Minibinder design against a bacterial DUF3024 domain-containing protein

Target sequence: MAVYKGIYGHQRYVPCDMITRCYEPREEKVAFTEIETHKIRKLVGMLCQKRSPEHIRDKLRCEYRIQNQDVIIFEVRPQWNNPSEETWAPFAKLKFIRSKNHWRLFWQRADMKWHKYGPLDSSRSLEELVAEIDADTHGCFFG

Starting binder, 66 residues: DLFERILRYLIEHNPEIQYYYKKGDYEIVYRLAKREIRFMRQALLLLLAGAADAADDDDDDDDDDQ

Modelled complex:
């Protein structure tokens, strides 16, 4: 039954209390400026909206959260055996390197670790990286 | 035919996929199955390479935040 899960049956979600405490942005204090946050909301938020079609949104949607200089994108689903709870499974990370004024793009592999996204691992343009995630030509983000 | 065999296996053995399959939510079944197949391929490739963790994470170059 769970034989193939033994290799990659590691925890693939972030605990709910961690989401609330660590990933919920506050209007008063965010590592990014208001201008930067607006740009993130516009680009990454639009990606998440596009990838959360209304007809399946109650069963599968895309959300993002900001943590310091990271923007983390999650697949969100209700728990099938406990629908009052949700599973937040991270799959993409955008990290802003302020000293170099560029963004780095990571994806999560089956080992549950962040790996550089080889085809386009960095860009000064957040728009370019968001477009790369959306295109998903290598099946690394949406599958 | 291989995808179909794996999908049938997942429907029989993955409780979440099975749940959605029984409800008739086949788009969700398909999306979840694609993700499971991707992870299975990556896990297999890691085993065949003999490196459980070949490059842990080299994005930890010297960021200058404290």
């Amino acid at each position: 039954m769970a034989v193939y899960k033994g290799i990659y049956g590691h925890q693939r979600y972030v605990p709910c209390d961690m989401i609330t405490r660590c990933y919920e942005p506050r209007e008063e204090k965010v590592a990014f400026t208001e201008i930067e946050t607006h740009k993130i909301r516009k680009l990454v938020g639009m990606l998440c909206q596009k990838r959360s079609p209304e007809h399946i949104r109650d069963k599968l949607r895309c959300e993002y959260r900001i943590q310091n200089q990271d923007v983390i994108i999650f697949e969100v689903r209700p728990q099938w055996n406990n629908p009052s709870e949700e599973t937040w499974a991270p799959f993409a990370k955008l990290k802003f390197i302020r000293s170099k004024n560029h963004w780095r793009l990571f994806w999560q592999r089956a080992d549950m670790k962040w790996h550089k996204y080889g085809p386009l691992d960095s860009s000064r343009s957040l728009e370019e990286l968001v477009a790369e995630i959306d295109a998903d030509t290598h099946g690394c983000f949406f599958g | 035919d291989l995808f179909e065999r794996i999908l049938r296996y997942l429907i029989e053995h993955n409780p979440e996929i099975q749940y959605y399959y029984k409800k008739g939510d086949y788009e969700i079944v398909y999306r979840l199955a694609k993700r499971e197949i991707r992870f299975m391929r990556q896990a297999l490739l890691l085993l065949l390479a003999g490196a459980a963790d070949a490059a842990d994470d080299d994005d930890d170059d010297d960021d200058d935040d404290q």

The site on this DUF3024 protein is mostly strands and loops. Binder helix 1 lies against target Arg77 and Trp80. Binder helix 2 runs from the target's His55–Leu60 loop, past its Glu75 and its C-terminal residues His138–Gly143, to its Trp107–Asp111 segment. The binder's acidic tail reaches basic target residues such as Arg104 and Lys116. Every structure and binding outcome here is computed rather than measured.

Each variant is made from, and compared with, the parent sequence, meaning the best design up to that point. Substitutions always refer to the binder.

1. The L10K, F39H variant is thought to leave the binder less able to bind the target. No reliable complex emerges. In the parent, binder Phe39 rests against target Tyr8, Arg12, Arg109 and Ala110, while binder Leu10 has no lasting target contact. A more polar ring may suit that patch poorly, or the lysine may disturb the binder's fold.

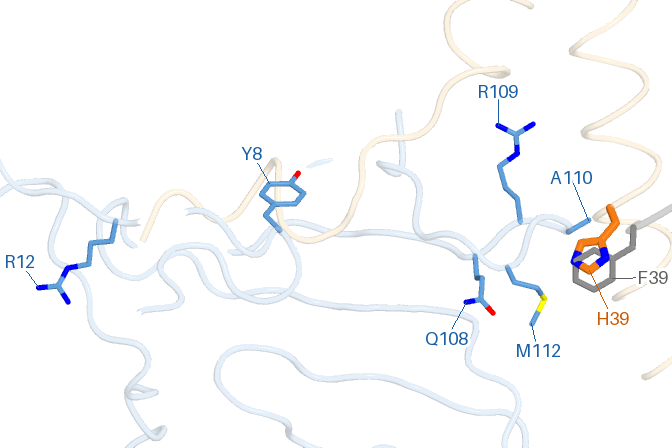
F39H near target Tyr8, Arg12, Arg109 and Ala110, with the old side chain gray, the new one orange and target residues blue. Only one of the repeated predictions is pictured each time, with dashes for its possible hydrogen bonds; the text counts only contacts that most of the models share.

2. The E16Q, E27A variant probably binds the target worse. Its placement is uncertain. Binder Glu16 normally forms a salt bridge with target Arg77, and binder Glu27 hydrogen-bonds to target His55, so losing either carboxylate could loosen this end of the interface.

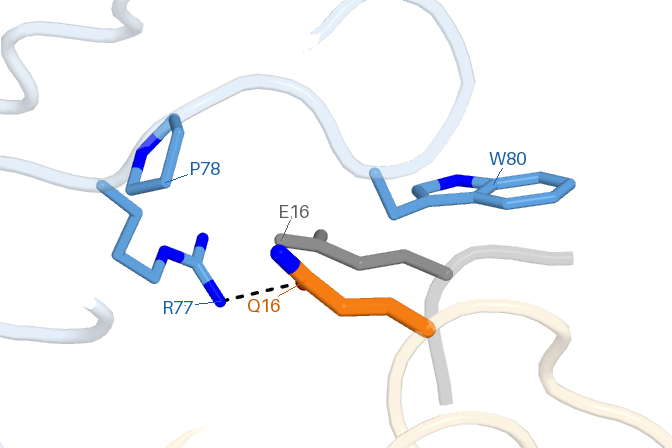
E16Q beside target Arg77, Pro78 and Trp80.

3. Summary for R5T, Q42D: a large predicted improvement. Like the glutamine before it, binder Asp42 touches target Trp107 and Arg109 and hydrogen-bonds to the target's Ala110 backbone. As the binder shifts, it adds a salt bridge to that arginine and fits against the alanine. Binder position 5 has no stable contact either way, so the new charge pair is the likelier cause, though it is not tested alone. Both substitutions enter the parent sequence.

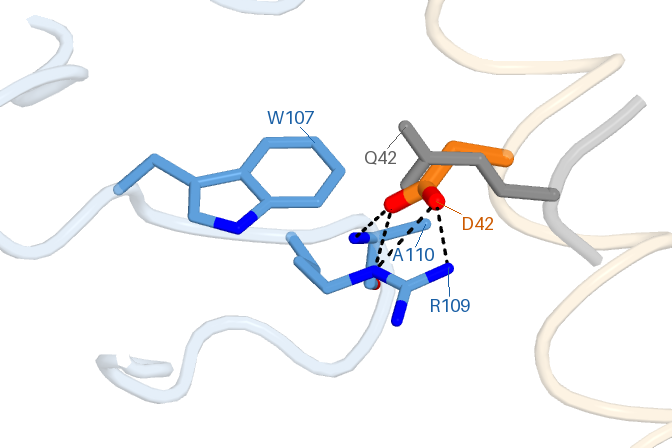
Q42D with target Trp107, Arg109 and Ala110.

4. Model output for R31A, D42E: greatly impaired binding to the target. Binder Ala31 loses the arginine's contact with target Ile56 and only grazes target Leu60. Binder Glu42 keeps the salt bridge and hydrogen bond but no longer nestles against target Ala110. Its extra methylene may displace the helix, although the lost bulk at position 31 could matter as much.

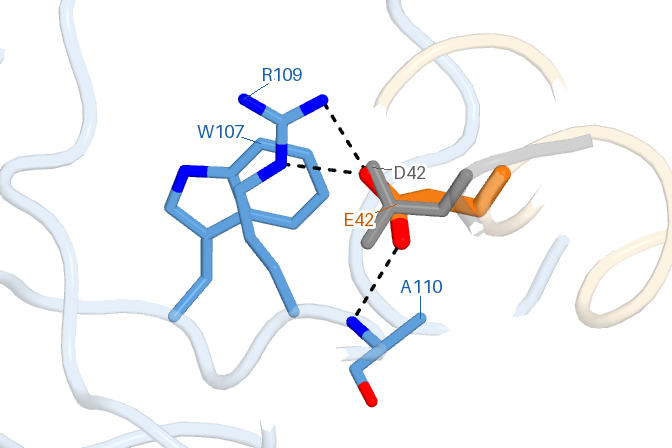
D42E with target Trp107, Arg109 and Ala110.

5. The N14L, E36R, D42E, A55Q variant is expected to be far less able to bind the target. Binder Glu42 still pairs with target Arg109 but lets go of target Ala110 altogether. Reversing the charge at binder position 36 also removes a salt bridge to target Arg12. Two large setbacks now share D42E, suggesting that length matters here as well as charge.

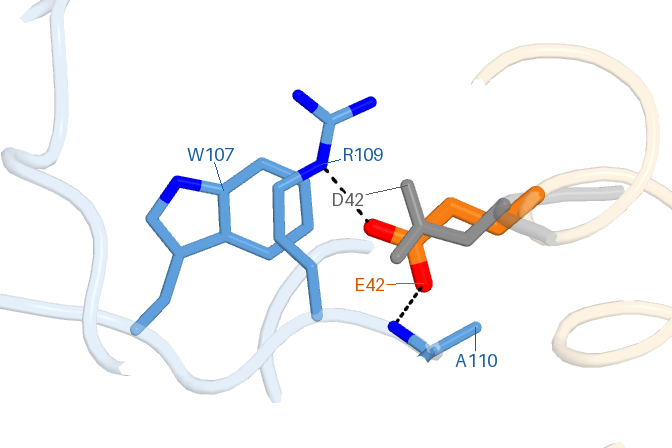
D42E in this variant, beside target Trp107, Arg109 and Ala110.

6. The Y20E, R38E, L45I, L46M variant is predicted to bind worse. Binder position 20 loses target Lys59, binder position 38 loses target Cys140, and binder position 46 loses target Tyr8. Binder Glu38 also puts a negative charge near the target's C-terminus, which may be unfavorable.

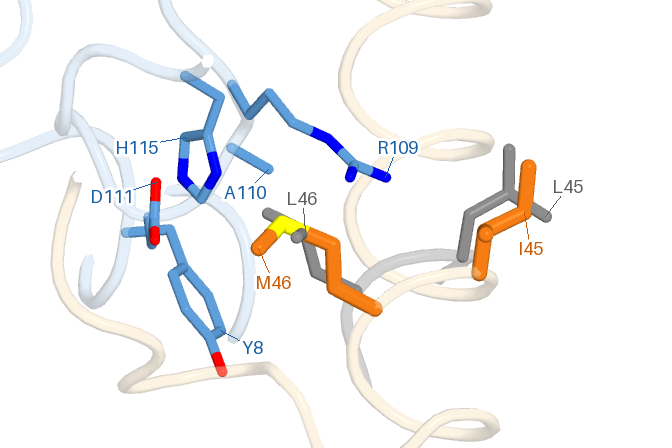
L46M and L45I near target Tyr8, Arg109, Ala110 and Asp111.

7. Summary for Y19K, R35F, L45V, A55P: a large predicted setback. Binder Arg35 forms a salt bridge with target Glu75 and a hydrogen bond to the target's Phe142 backbone. Phenylalanine touches both residues, but its ring can make neither bond. Binder Lys19 also gives up most of the tyrosine's contact with target Trp80, and either loss could contribute.

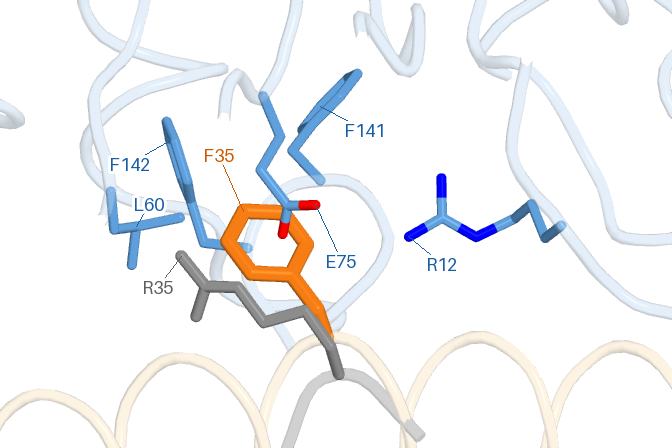
R35F among target Leu60, Glu75, Phe141 and Phe142.

8. Model output for L7R, E12Q, R31L, F39V: essentially unaltered binding. Binder Val39 only brushes target Ala110, whereas the phenylalanine also reaches target Ile7, Arg12 and Met112. Binder Leu31 keeps target Leu60 but loses target Ile56. The large ring at position 39 seems less important than its contacts imply. The parent sequence stays.

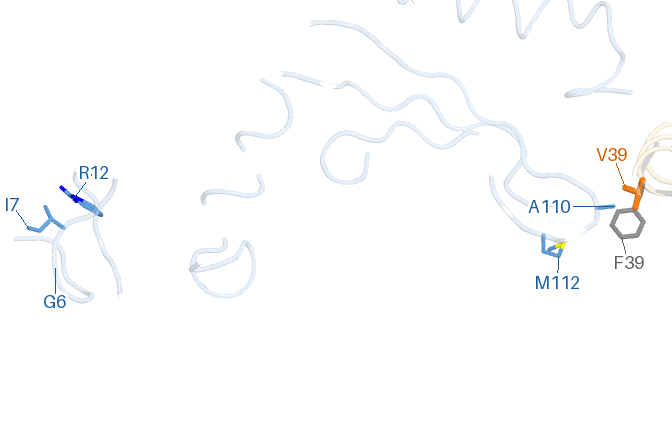
F39V near target Ile7, Arg12, Ala110 and Met112.

9. The Y19F, E36F, D57N, D61E variant is predicted to be about as able to bind as its parent. Binder Phe19 still leans on target Trp80, so the tyrosine hydroxyl appears dispensable. So does the salt bridge from binder Glu36 to target Arg12, which disappears. The tail rearranges without evident benefit, and nothing is carried forward.

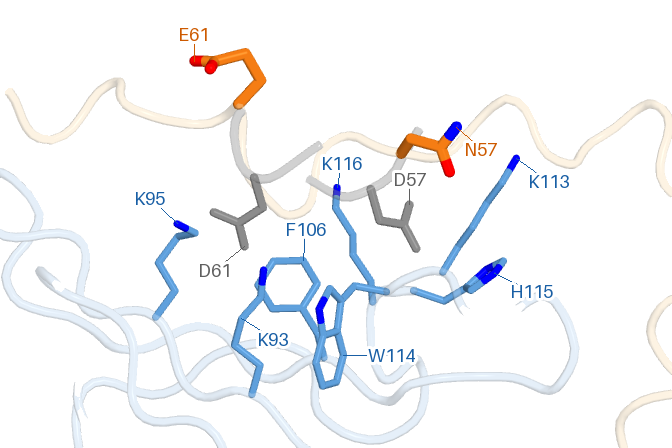
D57N and D61E with target Phe106, Lys113, Trp114, His115 and Lys116.

10. The R35K, L46Y, A54N, D58E variant binds worse, according to the prediction. Binder Tyr46 hydrogen-bonds to target Asp111 but loses the leucine's fit against target Tyr8, Arg109 and Ala110. Binder Lys35 keeps the bridge to target Glu75, while binder Asn54 loses a backbone hydrogen bond to target His115. A new salt bridge from binder Glu58 to target Lys93 apparently fails to compensate.

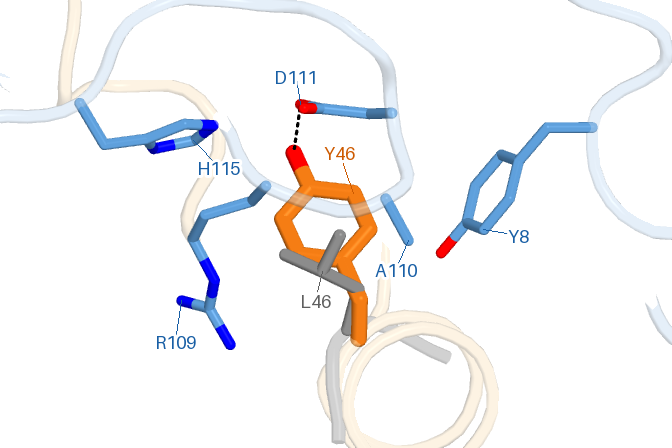
L46Y beside target Tyr8, Arg109, Ala110 and Asp111.

11. Summary for F39I, L47A: a neutral change in predicted binding. Binder Ile39, like valine, makes only glancing contact with target Ala110, and binder Ala47 gives up a marginal contact with target Tyr8. A smaller hydrophobic residue again seems acceptable at position 39, but neither substitution is kept.

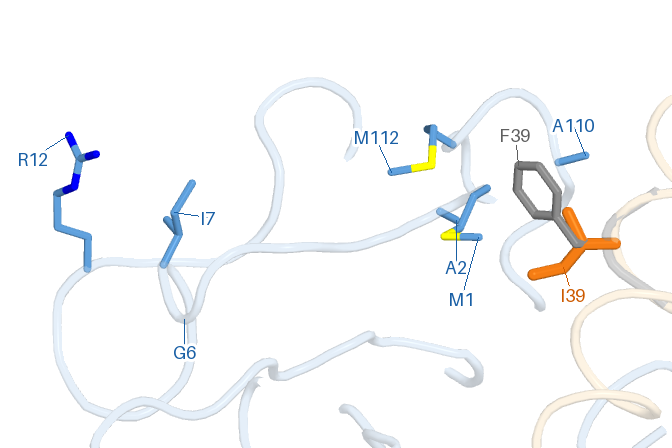
F39I near target Ile7, Arg12, Ala110 and Met112.

12. Model output for P15N, R31L, A55G, D56A: improved binding to the target. Binder Asn15 stays against target Trp80, and binder Leu31 against target Leu60. The binder shifts, bringing its Leu2, Thr5 and Arg35 against target Asp111, Met112 and Phe142, respectively. This reseating may explain the gain, but no single substitution can be credited, and R31L also occurs in neutral variant 8. All four join the parent sequence.

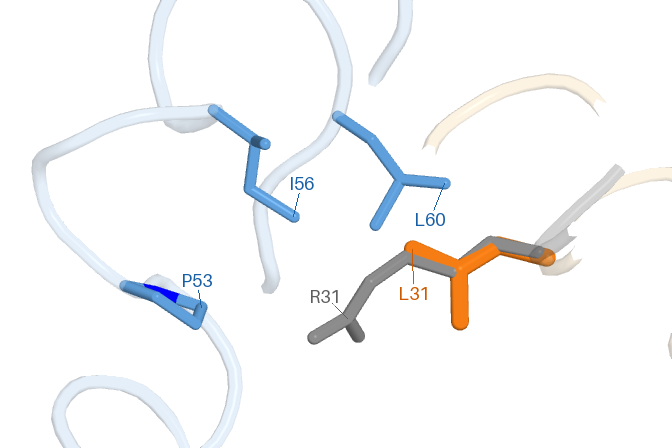
R31L with target Pro53, Ile56 and Leu60.

13. The E16Q, I28L variant is expected to be less able to bind the target. Binder Gln16 replaces the salt bridge to target Arg77 with hydrogen bonds to that residue and the target's Pro78 backbone. Binder Leu28 trades target Ile56 for Leu60, which binder Leu31 no longer touches. Lost charge pairing and altered side-chain branching are both plausible causes.

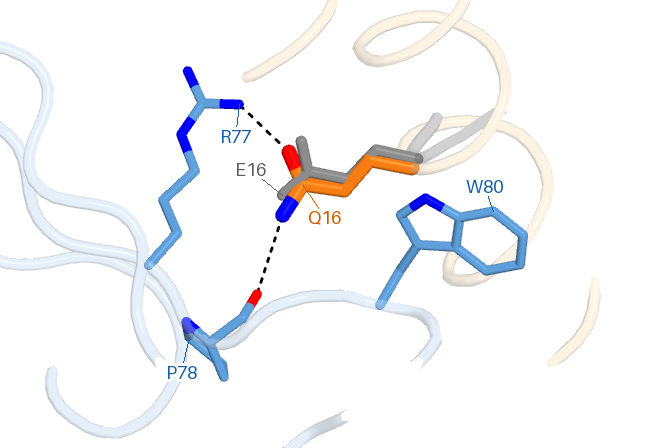
E16Q with target Arg77, Pro78 and Trp80.

14. The Y20L, I28R, R41L, A43V variant binds far worse in the model. With no dependable bound structure, only the parent offers clues. Arginine in place of binder Ile28 would bring a positive charge near target Lys59, and leucine cannot reproduce the hydrogen bond from binder Arg41 to the target's His138 backbone.

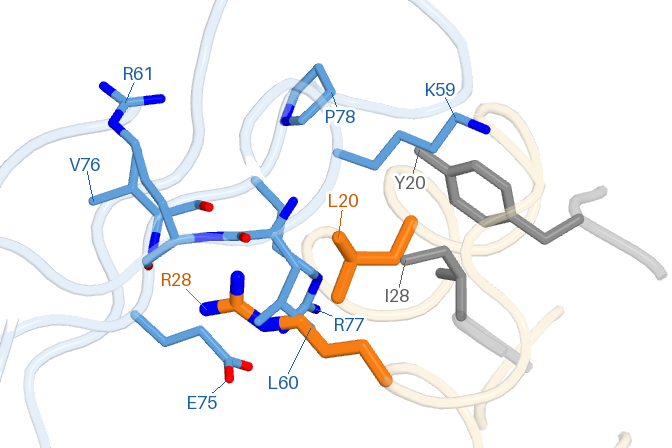
I28R and Y20L, laid onto the parent's pose, near target Lys59, Leu60 and Arg77.

15. Summary for E16R, R41I, D53N, D60R: a predicted setback. Binder Arg16 still touches target Arg77 and Trp80, but like charges now sit where the salt bridge was. Binder Ile41 loses the hydrogen bond to target His138. The other two positions have no lasting target contact, making them less likely causes.

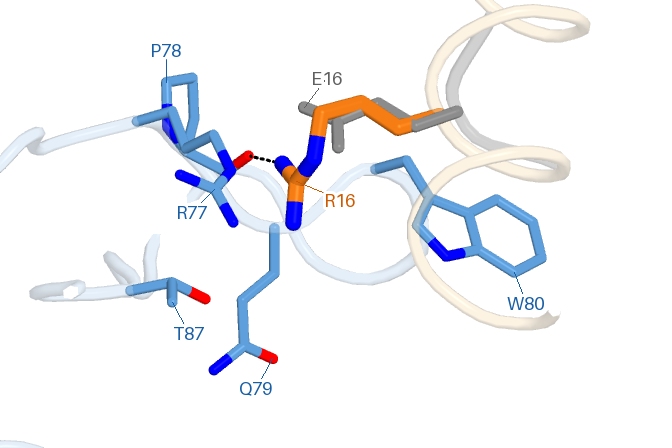
E16R beside target Arg77, Pro78 and Trp80.

16. Model output for E27F, L32Y, R41F, D63N: severely impaired binding. The binder cannot be placed with confidence. Phenylalanines would remove the hydrogen bonds from binder Glu27 and Arg41 to target His55 and His138, and binder Tyr32 may crowd target Arg77. These explanations rest on the parent's contacts alone.

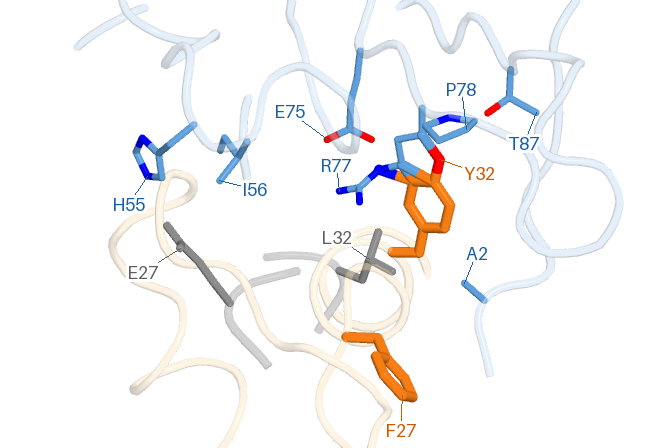
L32Y and E27F with target His55, Ile56, Glu75 and Arg77.

The best design overall is variant 12, which carries R5T, P15N, R31L, Q42D, A55G and D56A. It is predicted to bind far better than the starting binder, and its interface is modelled with confidence.

Final sequence: DLFETILRYLIEHNNEIQYYYKKGDYEIVYLLAKREIRFMRDALLLLLAGAADAGADDDDDDDDDQ

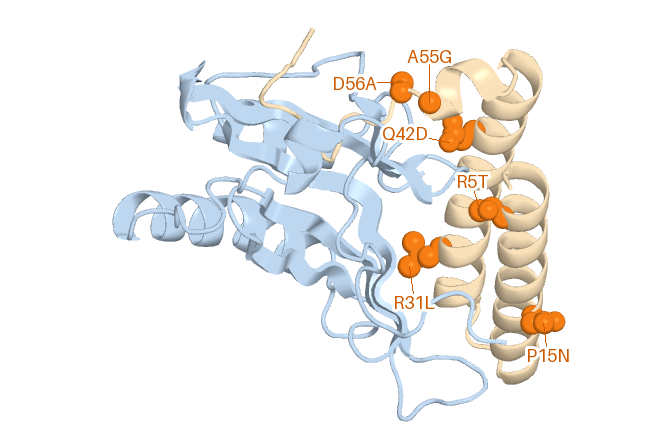
The whole final complex, with the target pale blue, the binder pale orange and side chains that differ from the start as orange spheres.

Because substitutions always come in groups, the preferences of single positions are inferences. Most clearly, the predictions favor a short acidic side chain at binder position 42, where aspartate pairs with target Arg109 while fitting against target Ala110. They also favor binder Glu16 opposite target Arg77, binder Arg35 opposite target Glu75, and binder Glu27 beside target His55. Binder Arg38 and Arg41 supply hydrogen bonds to the target's C-terminal backbone.

Among the nonpolar contacts, the predictions favor binder Ile28 and Leu31 against the target's Ile56–Leu60 stretch, an aromatic ring at binder position 19 against target Trp80, and binder Leu46 against target Arg109–Asp111. Binder position 39 tolerates smaller hydrophobic residues, and the salt bridge from binder Glu36 appears optional. The changes to avoid, as far as the predictions go, are lengthening binder Asp42, neutralizing or reversing binder Glu16, and putting hydrophobic side chains at binder positions 27, 35 and 41.